A tyrosine, flanked on its helix by a histidine, an aspartate and leucines, marks this site on the prephenate dehydratase domain of Petunia hybrida arogenate dehydratase 2. Neighbouring strands add a mix of nonpolar and charged side chains.

Target sequence: RVAYQGVRGAYSESAAEKAYPNCEAVPCEQFDTAFEAVERWLVDRAVLPIENSLGGSIHRNYDLLLRHRLHIVGEVKLAIRHCLLANNGVKIEDLKRVLSHPQALAQCENNLTKLGLVREAVDDTAGAAKYIAFQQLKDAGAVASLAAARIYGLNVLAQDIQDDSDNVTRFLMLAR

Starting minibinder, 80 residues: SAEERREEYKLRKEYYKRAIEYFKENLEELREEYESGGGLSREEYRELRRIYRRGYRTMKRALKKTKREEREAEREEARQ

In silico complex, binder last:
Amino acid sequence: RVAYQGVRGAYSESAAEKAYPNCEAVPCEQFDTAFEAVERWLVDRAVLPIENSLGGSIHRNYDLLLRHRLHIVGEVKLAIRHCLLANNGVKIEDLKRVLSHPQALAQCENNLTKLGLVREAVDDTAGAAKYIAFQQLKDAGAVASLAAARIYGLNVLAQDIQDDSDNVTRFLMLAR
Amino acid sequence: SAEERREEYKLRKEYYKRAIEYFKENLEELREEYESGGGLSREEYRELRRIYRRGYRTMKRALKKTKREEREAEREEARQ
Repeated sequence: RVAYQGVRGAYSESAAEKAYPNCEAVPCEQFDTAFEAVERWLVDRAVLPIENSLGGSIHRNYDLLLRHRLHIVGEVKLAIRHCLLANNGVKIEDLKRVLSHPQALAQCENNLTKLGLVREAVDDTAGAAKYIAFQQLKDAGAVASLAAARIYGLNVLAQDIQDDSDNVTRFLMLAR
Repeated sequence: SAEERREEYKLRKEYYKRAIEYFKENLEELREEYESGGGLSREEYRELRRIYRRGYRTMKRALKKTKREEREAEREEARQ
């Protein structure tokens, strides 16, 4: 079992599965919950994003290492491939707005501007995909992973919409 | 306010110093485990060392940047 922060379809889930291909990835609402699960032997590992090639170091996440005294036992790099997702039957010209995490929106700034979409920030990429699917929104898309599209039954209107092709996030693998 | 800014810089420096210590301690523990024959292969040791050293350097750069920003803020306060 590998804990991660997020919902199913998150890039952290993909990182866990890449590092441990046959693992059970366990979503946690907060990073502290994921770390506590490792400390209490409820899961074997946790994943922690610590650096993105476009955004730099995620300094906030280093605080978690100090508070929990877990050990780094590995690292995985995950190519971040943002997709524009929408409900079935929705076309790009139908969209007025796009939802995602602020960082994902910033990484797609030029492409989203060319499409004329209003950007709406939410807490995470997979959560945005889940939201538009659950609410059956027809005027909104989401920026999220291909995995999120499969999980929530969304159409991929465009792939690789991040402005820079070299978009990689480094994840640490943490153990007791 | 200037007092709030000084306190923020103090807290940031303390945070980065603690993070630096964390990485130093783990690097030392890693080296000791490897040298004692504790089951790490040379490749595993080199990979983990690289990961910890990168974190160490990242936090050192963050501390340097914080100290520079603090000095610049103090100079601007002195000009008022």

Every structure and binding outcome here is a computer prediction, not a measurement.

Binder helix 1 lies against the target helix carrying that tyrosine, Y62, along with H59, D63 and L66. Binder helix 2 mainly meets the strands, including target I72 to E75. Each trial alters the working design, the best variant so far.

## Trial 1: N26Q

N26Q is predicted to impair binding and is dropped. The asparagine on binder helix 1 only grazes target H71. Glutamine is just a methylene longer, yet the binder can no longer be placed reliably, which so faint a contact does not explain.

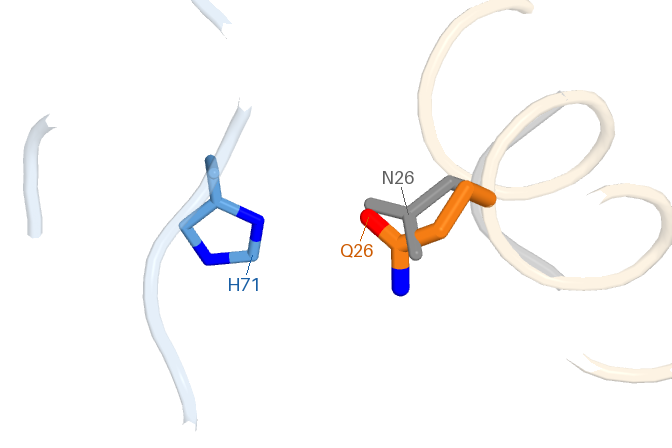
N26Q beside target H71, with the old side chain gray, the new one orange and target residues blue. Dashes in these pictures mark polar contacts in a single prediction; the text counts only contacts that most of the models share.

## Trial 2: Y15M, Y16F and A62E

With Y15M, Y16F and A62E, predicted affinity rises, and all three enter the working design. On helix 1, methionine gives up the tyrosine's hydrogen bonds to the backbone of target H59 and D63, and rests against H59, D63 and L66. Phenylalanine likewise trades a hydrogen bond to target H59 for packing.

On helix 2, where alanine hardly reached target H59, glutamate hydrogen-bonds to both it and S57. The histidine may suit this mix of nonpolar cover and a polar partner, but no single edit can take the credit.

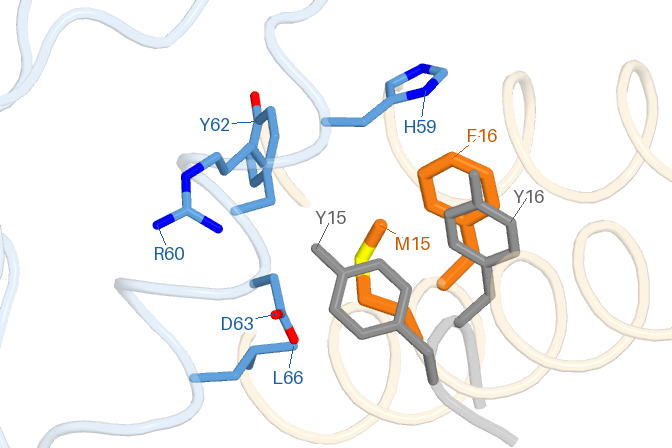
Y15M and Y16F with target H59, R60, Y62, D63 and L66.

## Trial 3: L11H and R12N

Together, L11H and R12N are predicted to improve binding, and both are kept. The leucine had no stable partner, whereas histidine hydrogen-bonds to target D63. Binder position 12 skims target H59 before and after, and binder M15 shifts from target L66 to Y62. The new bond is a plausible cause, though the edits are not separated.

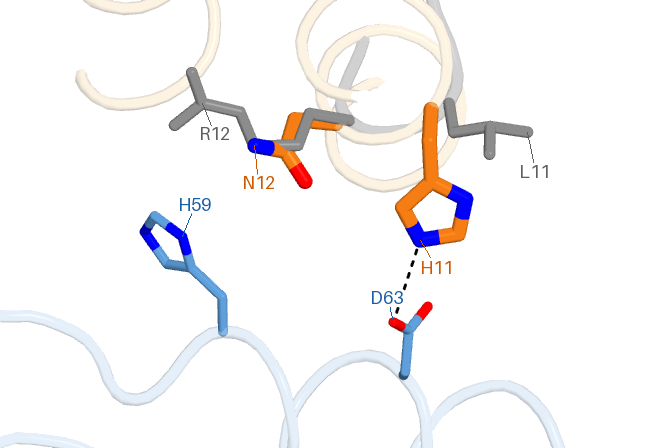
L11H and R12N with target H59 and D63.

## Trial 4: G55L

G55L leaves predicted affinity about level and is not adopted. Glycine makes no lasting contact from helix 2, while leucine reaches target Y62 and L172. Nearby, binder R54 switches its salt bridge from target E51 to E75, and binder F23 replaces Y22 against target L65. These shifts may offset the added packing.

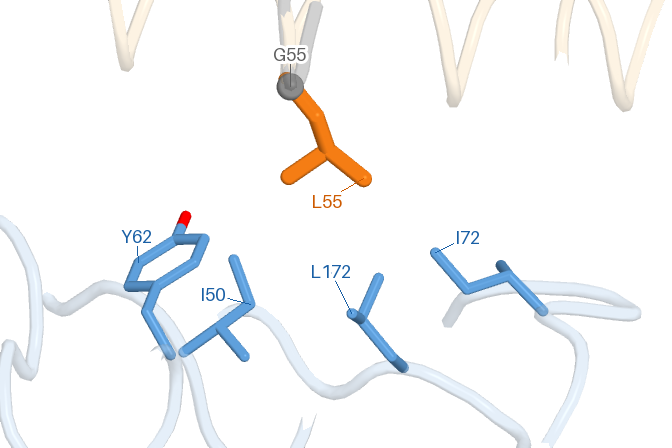
G55L among target I50, Y62, I72 and L172.

## Trial 5: M15H and L48W

Combining M15H and L48W makes predicted affinity fall sharply, so neither stays. Methionine lay against target H59, Y62 and D63, and leucine against target V73; the variant has no dependable binding position. A polar ring may suit the first spot poorly, or tryptophan may crowd the second.

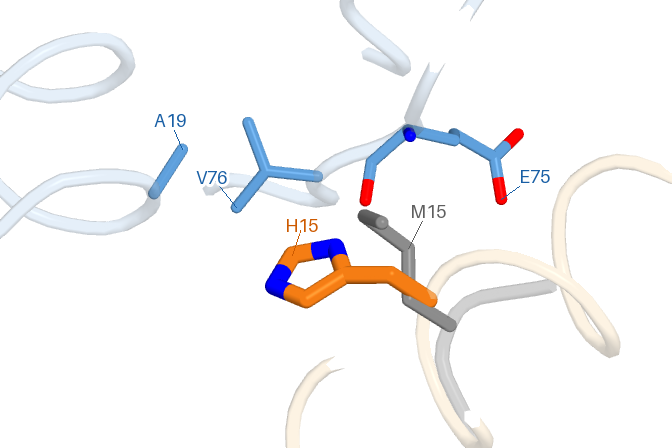
M15H, with the old binder laid onto the new pose, near target A19, E75 and V76.

## Trial 6: N26Q

Made in the current working design, N26Q has little effect on predicted binding and is left out. Either amide just brushes target H71, although some contacts elsewhere lapse, including the bond from binder H11 to target D63. Compare trial 1: an edit's cost depends on the surrounding sequence.

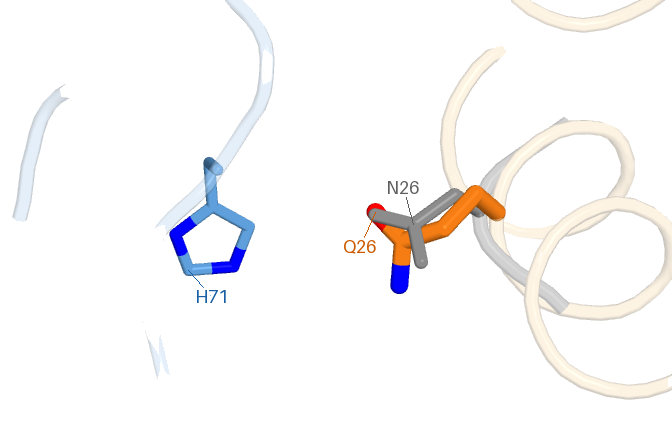
N26Q next to target H71.

## Trial 7: F16Y and Y52M

The pair F16Y and Y52M is predicted to impair binding and is discarded. Binder position 16 still meets target H59, but methionine loses the tyrosine's packing and backbone hydrogen bond at target I72. Binder H11 and M15 also lose contacts, so the cost could arise on either helix.

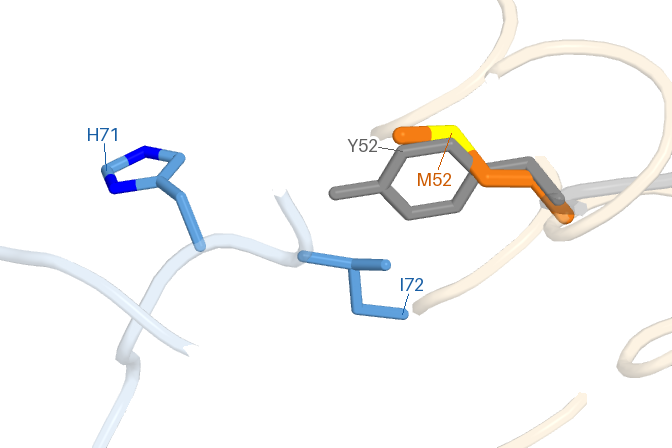
Y52M with target H71 and I72.

## Trial 8: R54Q

Predicted affinity holds steady with R54Q, and the arginine stays. It forms a salt bridge with target E51 but also presses against the like-charged target R170. Glutamine only skirts target E75 and R170. Removing an attraction and a repulsion together may roughly cancel.

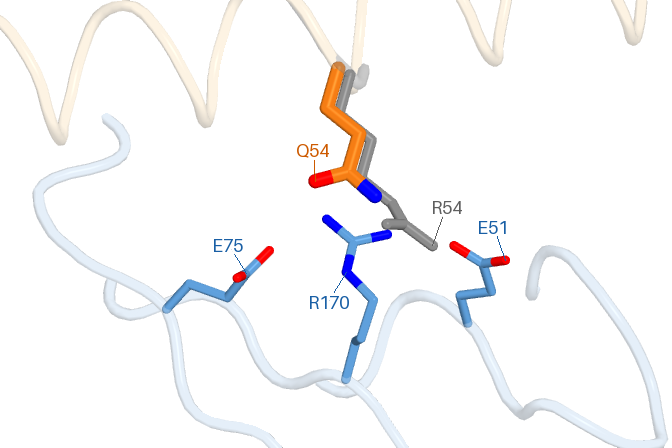
R54Q with target E51, E75 and R170.

## Trial 9: H11R, T58L and E62L

H11R, T58L and E62L together are predicted to impair binding severely, and none is retained. Binder H11 had hydrogen-bonded to target D63, and binder E62 to target S57 and H59, while the threonine lightly touched target S57 and Y62. The new complex is too uncertain to interpret. Leucine cannot replace glutamate's side-chain hydrogen bonds, which is one possible cause.

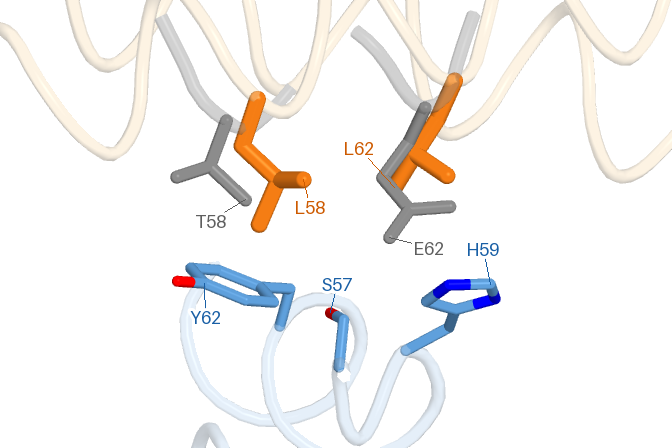
E62L and T58L with target S57, H59 and Y62.

## Trial 10: M59S

Predicted affinity rises slightly with M59S, which joins the working design. Methionine leaned on target Y62, and the small serine scarcely reaches it. Binder F16 and A19 now meet that ring, while binder F23 loses contact with it. Less bulk on helix 2 may let helix 1 settle against the tyrosine.

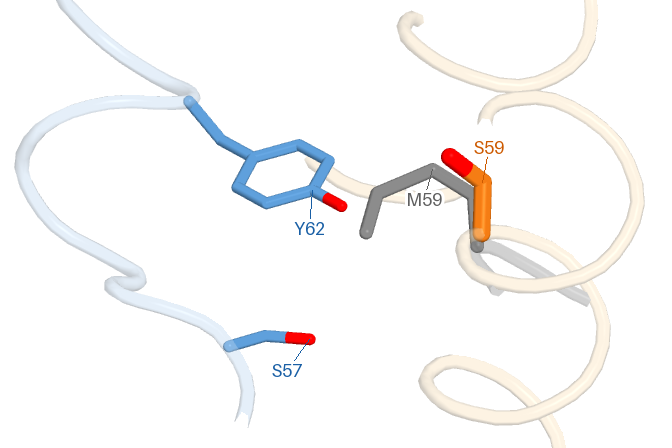
M59S with target S57 and Y62.

## Trial 11: G55L

G55L is now predicted to improve binding and is carried forward. Where glycine offered no side chain, leucine nestles against target I50 and L172, and binder F23 regains target Y62. The only sequence difference from trial 4 is binder S59, so removing the methionine plausibly leaves room for leucine to fit this nonpolar patch.

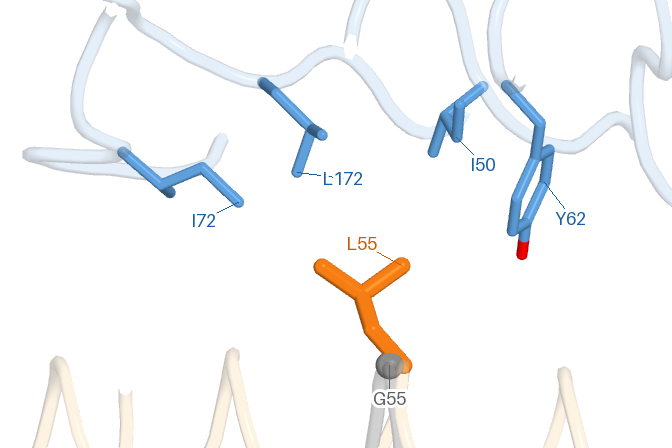
G55L with target I50, Y62, I72 and L172.

## Trial 12: Y52I

Y52I makes little difference to predicted affinity, so tyrosine remains. Isoleucine loses the backbone hydrogen bond and most of the packing at target I72. However, binder F23 picks up that residue and binder Y22 meets target L65, which may compensate.

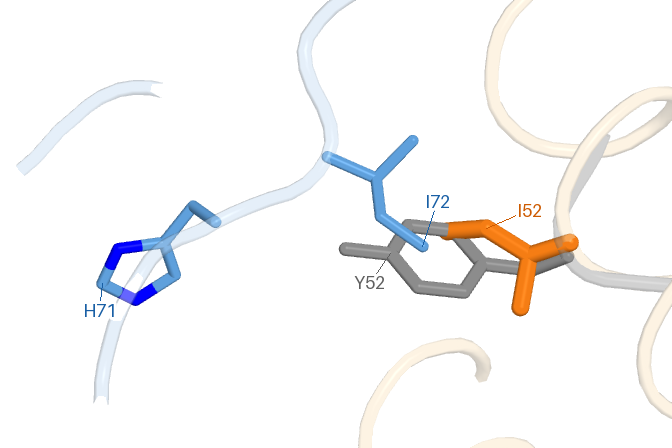
Y52I beside target H71 and I72.

## Trial 13: Y52I and E62Y

When Y52I comes with E62Y, predicted affinity falls, and the pair is set aside. Isoleucine again hardly reaches target I72. The new tyrosine contacts target S57 and H59, replacing glutamate's hydrogen bond to S57 with one to its backbone, while binder A19 leaves target L66. Since Y52I alone was neutral, E62Y is the likelier cause, at least in this pairing.

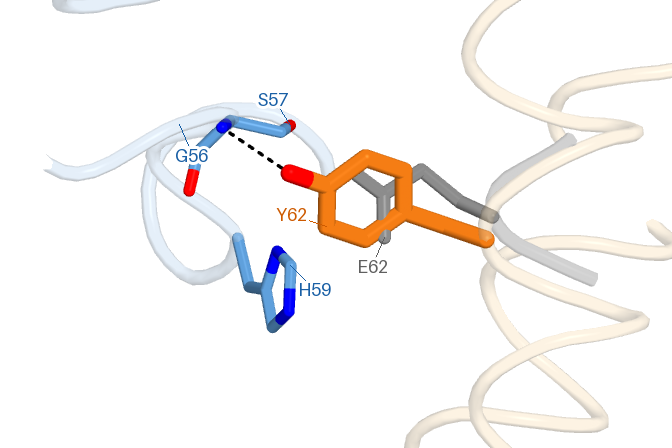
E62Y with target G56, S57 and H59.

## Trial 14: H11K

With H11K, predicted binding is essentially unchanged, and histidine is kept. Lysine loses the hydrogen bond to target D63 and finds no regular partner, despite its complementary charge. That bond therefore seems less important than trial 3 suggested.

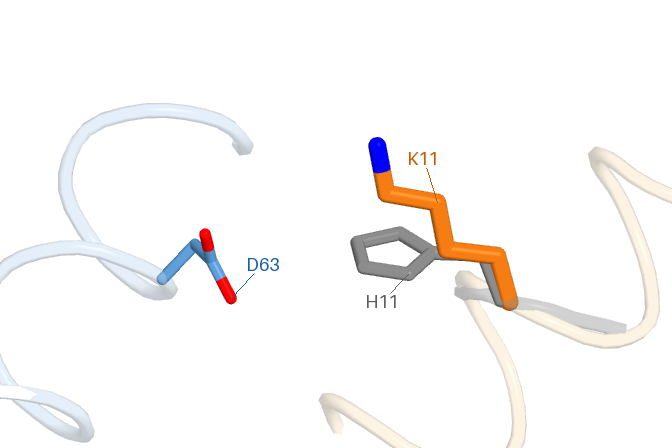
H11K near target D63.

## Trial 15: I51E and S59W

I51E with S59W brings a steep fall in predicted affinity, and both are rejected. Isoleucine covered target G74 and E75, and serine sat at the edge of target Y62; now no trustworthy arrangement emerges. Glutamate may be repelled by target E75, and tryptophan may overfill the space by the tyrosine.

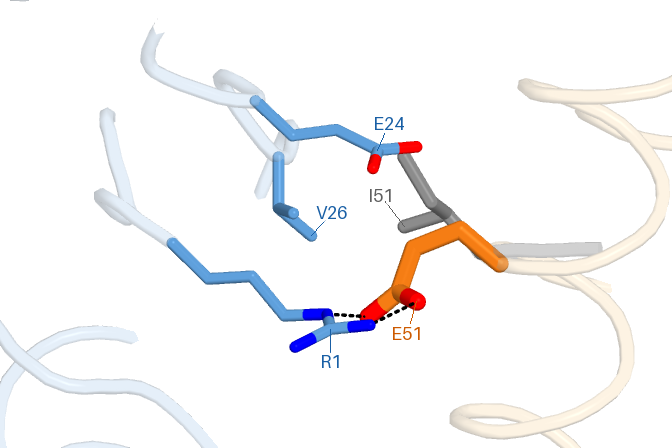
I51E, with the old binder laid onto the new pose, near target R1, E24 and V26.

## Trial 16: I51N

I51N is predicted to impair binding, so isoleucine stays. The polar asparagine keeps only a trace of the packing against target G74 and E75. Binder R50 also loses its salt bridge to target E75, and binder L55 leaves target I50, suggesting that isoleucine helps seat this stretch of helix 2.

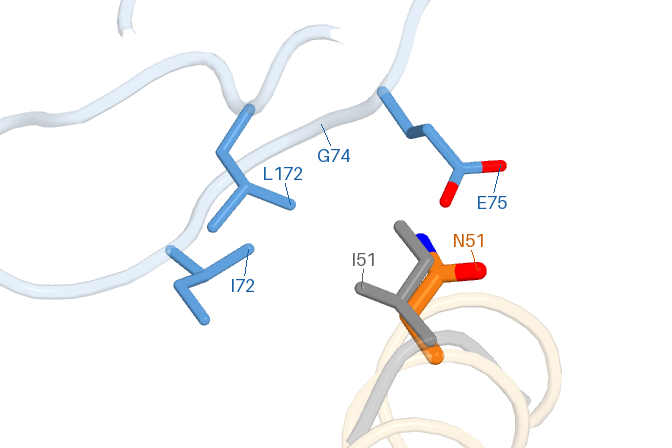
I51N with target I72, G74, E75 and L172.

## Trial 17: M15N

Predicted affinity falls with M15N, which is not kept. Asparagine hydrogen-bonds to target D63 but gives up methionine's broad contact with H59, Y62 and D63. Binder Y22 also loses its bond to the backbone of target L70. The added polar contact apparently cannot repay these losses.

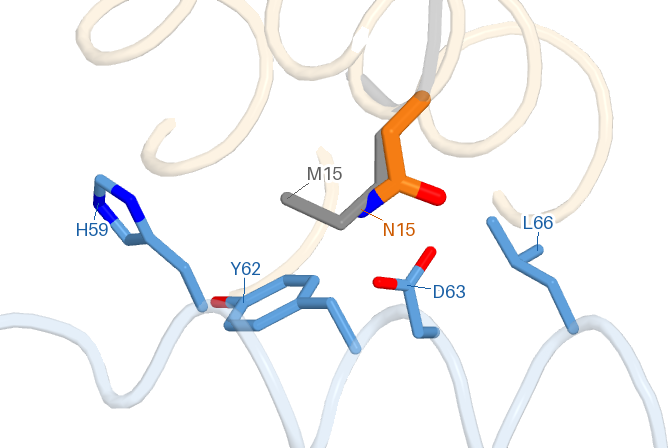
M15N with target H59, Y62, D63 and L66.

## Trial 18: I51R

I51R is predicted to impair binding greatly and is dropped. Like isoleucine, arginine lies against target G74 and E75, and it adds a salt bridge to E75. Meanwhile binder R50 loses its own bridge there, and binder R18 leaves target L66. The adjacent arginines may compete, but the contacts do not account for so large a loss.

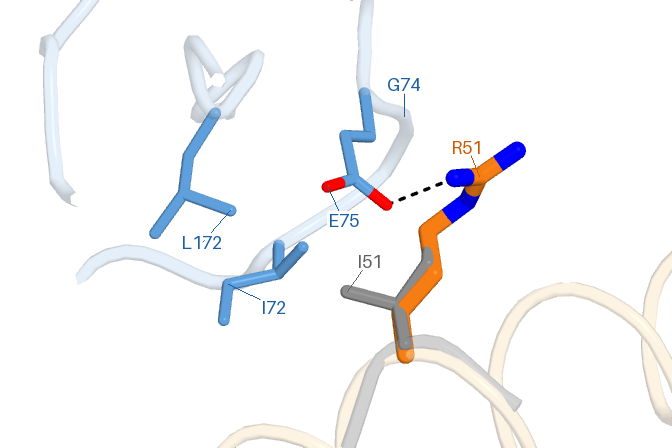
I51R with target I72, G74, E75 and L172.

## Trial 19: H11Y

H11Y hardly moves predicted affinity, and the working design stands. Tyrosine preserves histidine's hydrogen bond to target D63 and also bonds to target R67. Elsewhere, binder R50 loses its salt bridge and binder L55 shifts from target I50 to Y62, perhaps balancing the gain.

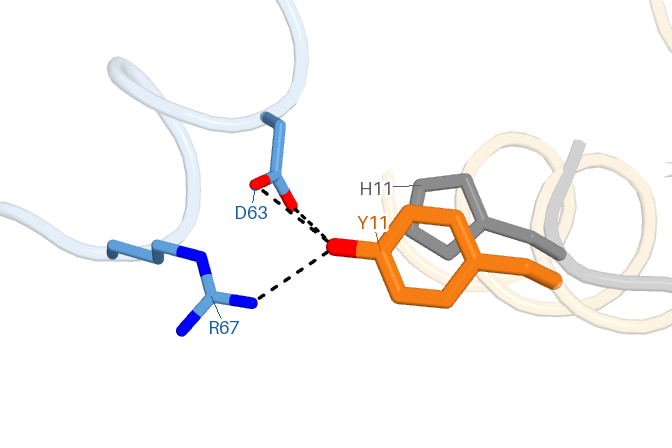
H11Y with target D63 and R67.

## The final design

The best variant is that of trial 11, carrying L11H, R12N, Y15M, Y16F, G55L, M59S and A62E. Its predicted affinity is far above that of the start, and its interface is modelled with confidence.

Final sequence: SAEERREEYKHNKEMFKRAIEYFKENLEELREEYESGGGLSREEYRELRRIYRRLYRTSKRELKKTKREEREAEREEARQ

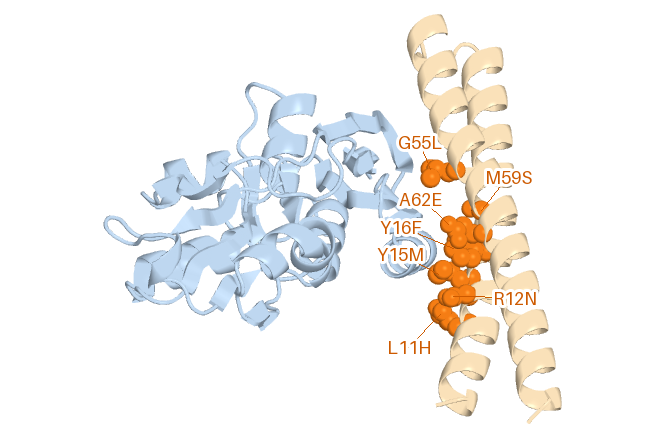
The final complex, with the target pale blue, the binder pale orange and side chains that differ from the start as orange spheres.

## What this target wants

On binder helix 1, the predictions favor largely nonpolar cover for target H59, Y62 and L66, supplied by binder M15, F16, A19, Y22 and F23. Position 15 prefers methionine to asparagine. Position 11 is tolerant, with histidine, lysine and tyrosine faring alike.

On binder helix 2, they favor isoleucine at 51 against target G74 and E75, and leucine at 55 against target I50 and L172, the latter paired with a small residue at binder position 59. Binder E62 offers a hydrogen bond to target S57 and binder L48 covers target V73, though neither is tested alone. Binder Y52 can give way to isoleucine, and R54 to glutamine, at little predicted cost.

The predictions argue against polar or charged residues at binder position 51 and, less certainly because the edits came in groups, against tryptophan at 48 or 59 and leucine or tyrosine at 62. Above all, they favor preserving the packing at 15 and 51, even where a replacement offers a new hydrogen bond or salt bridge.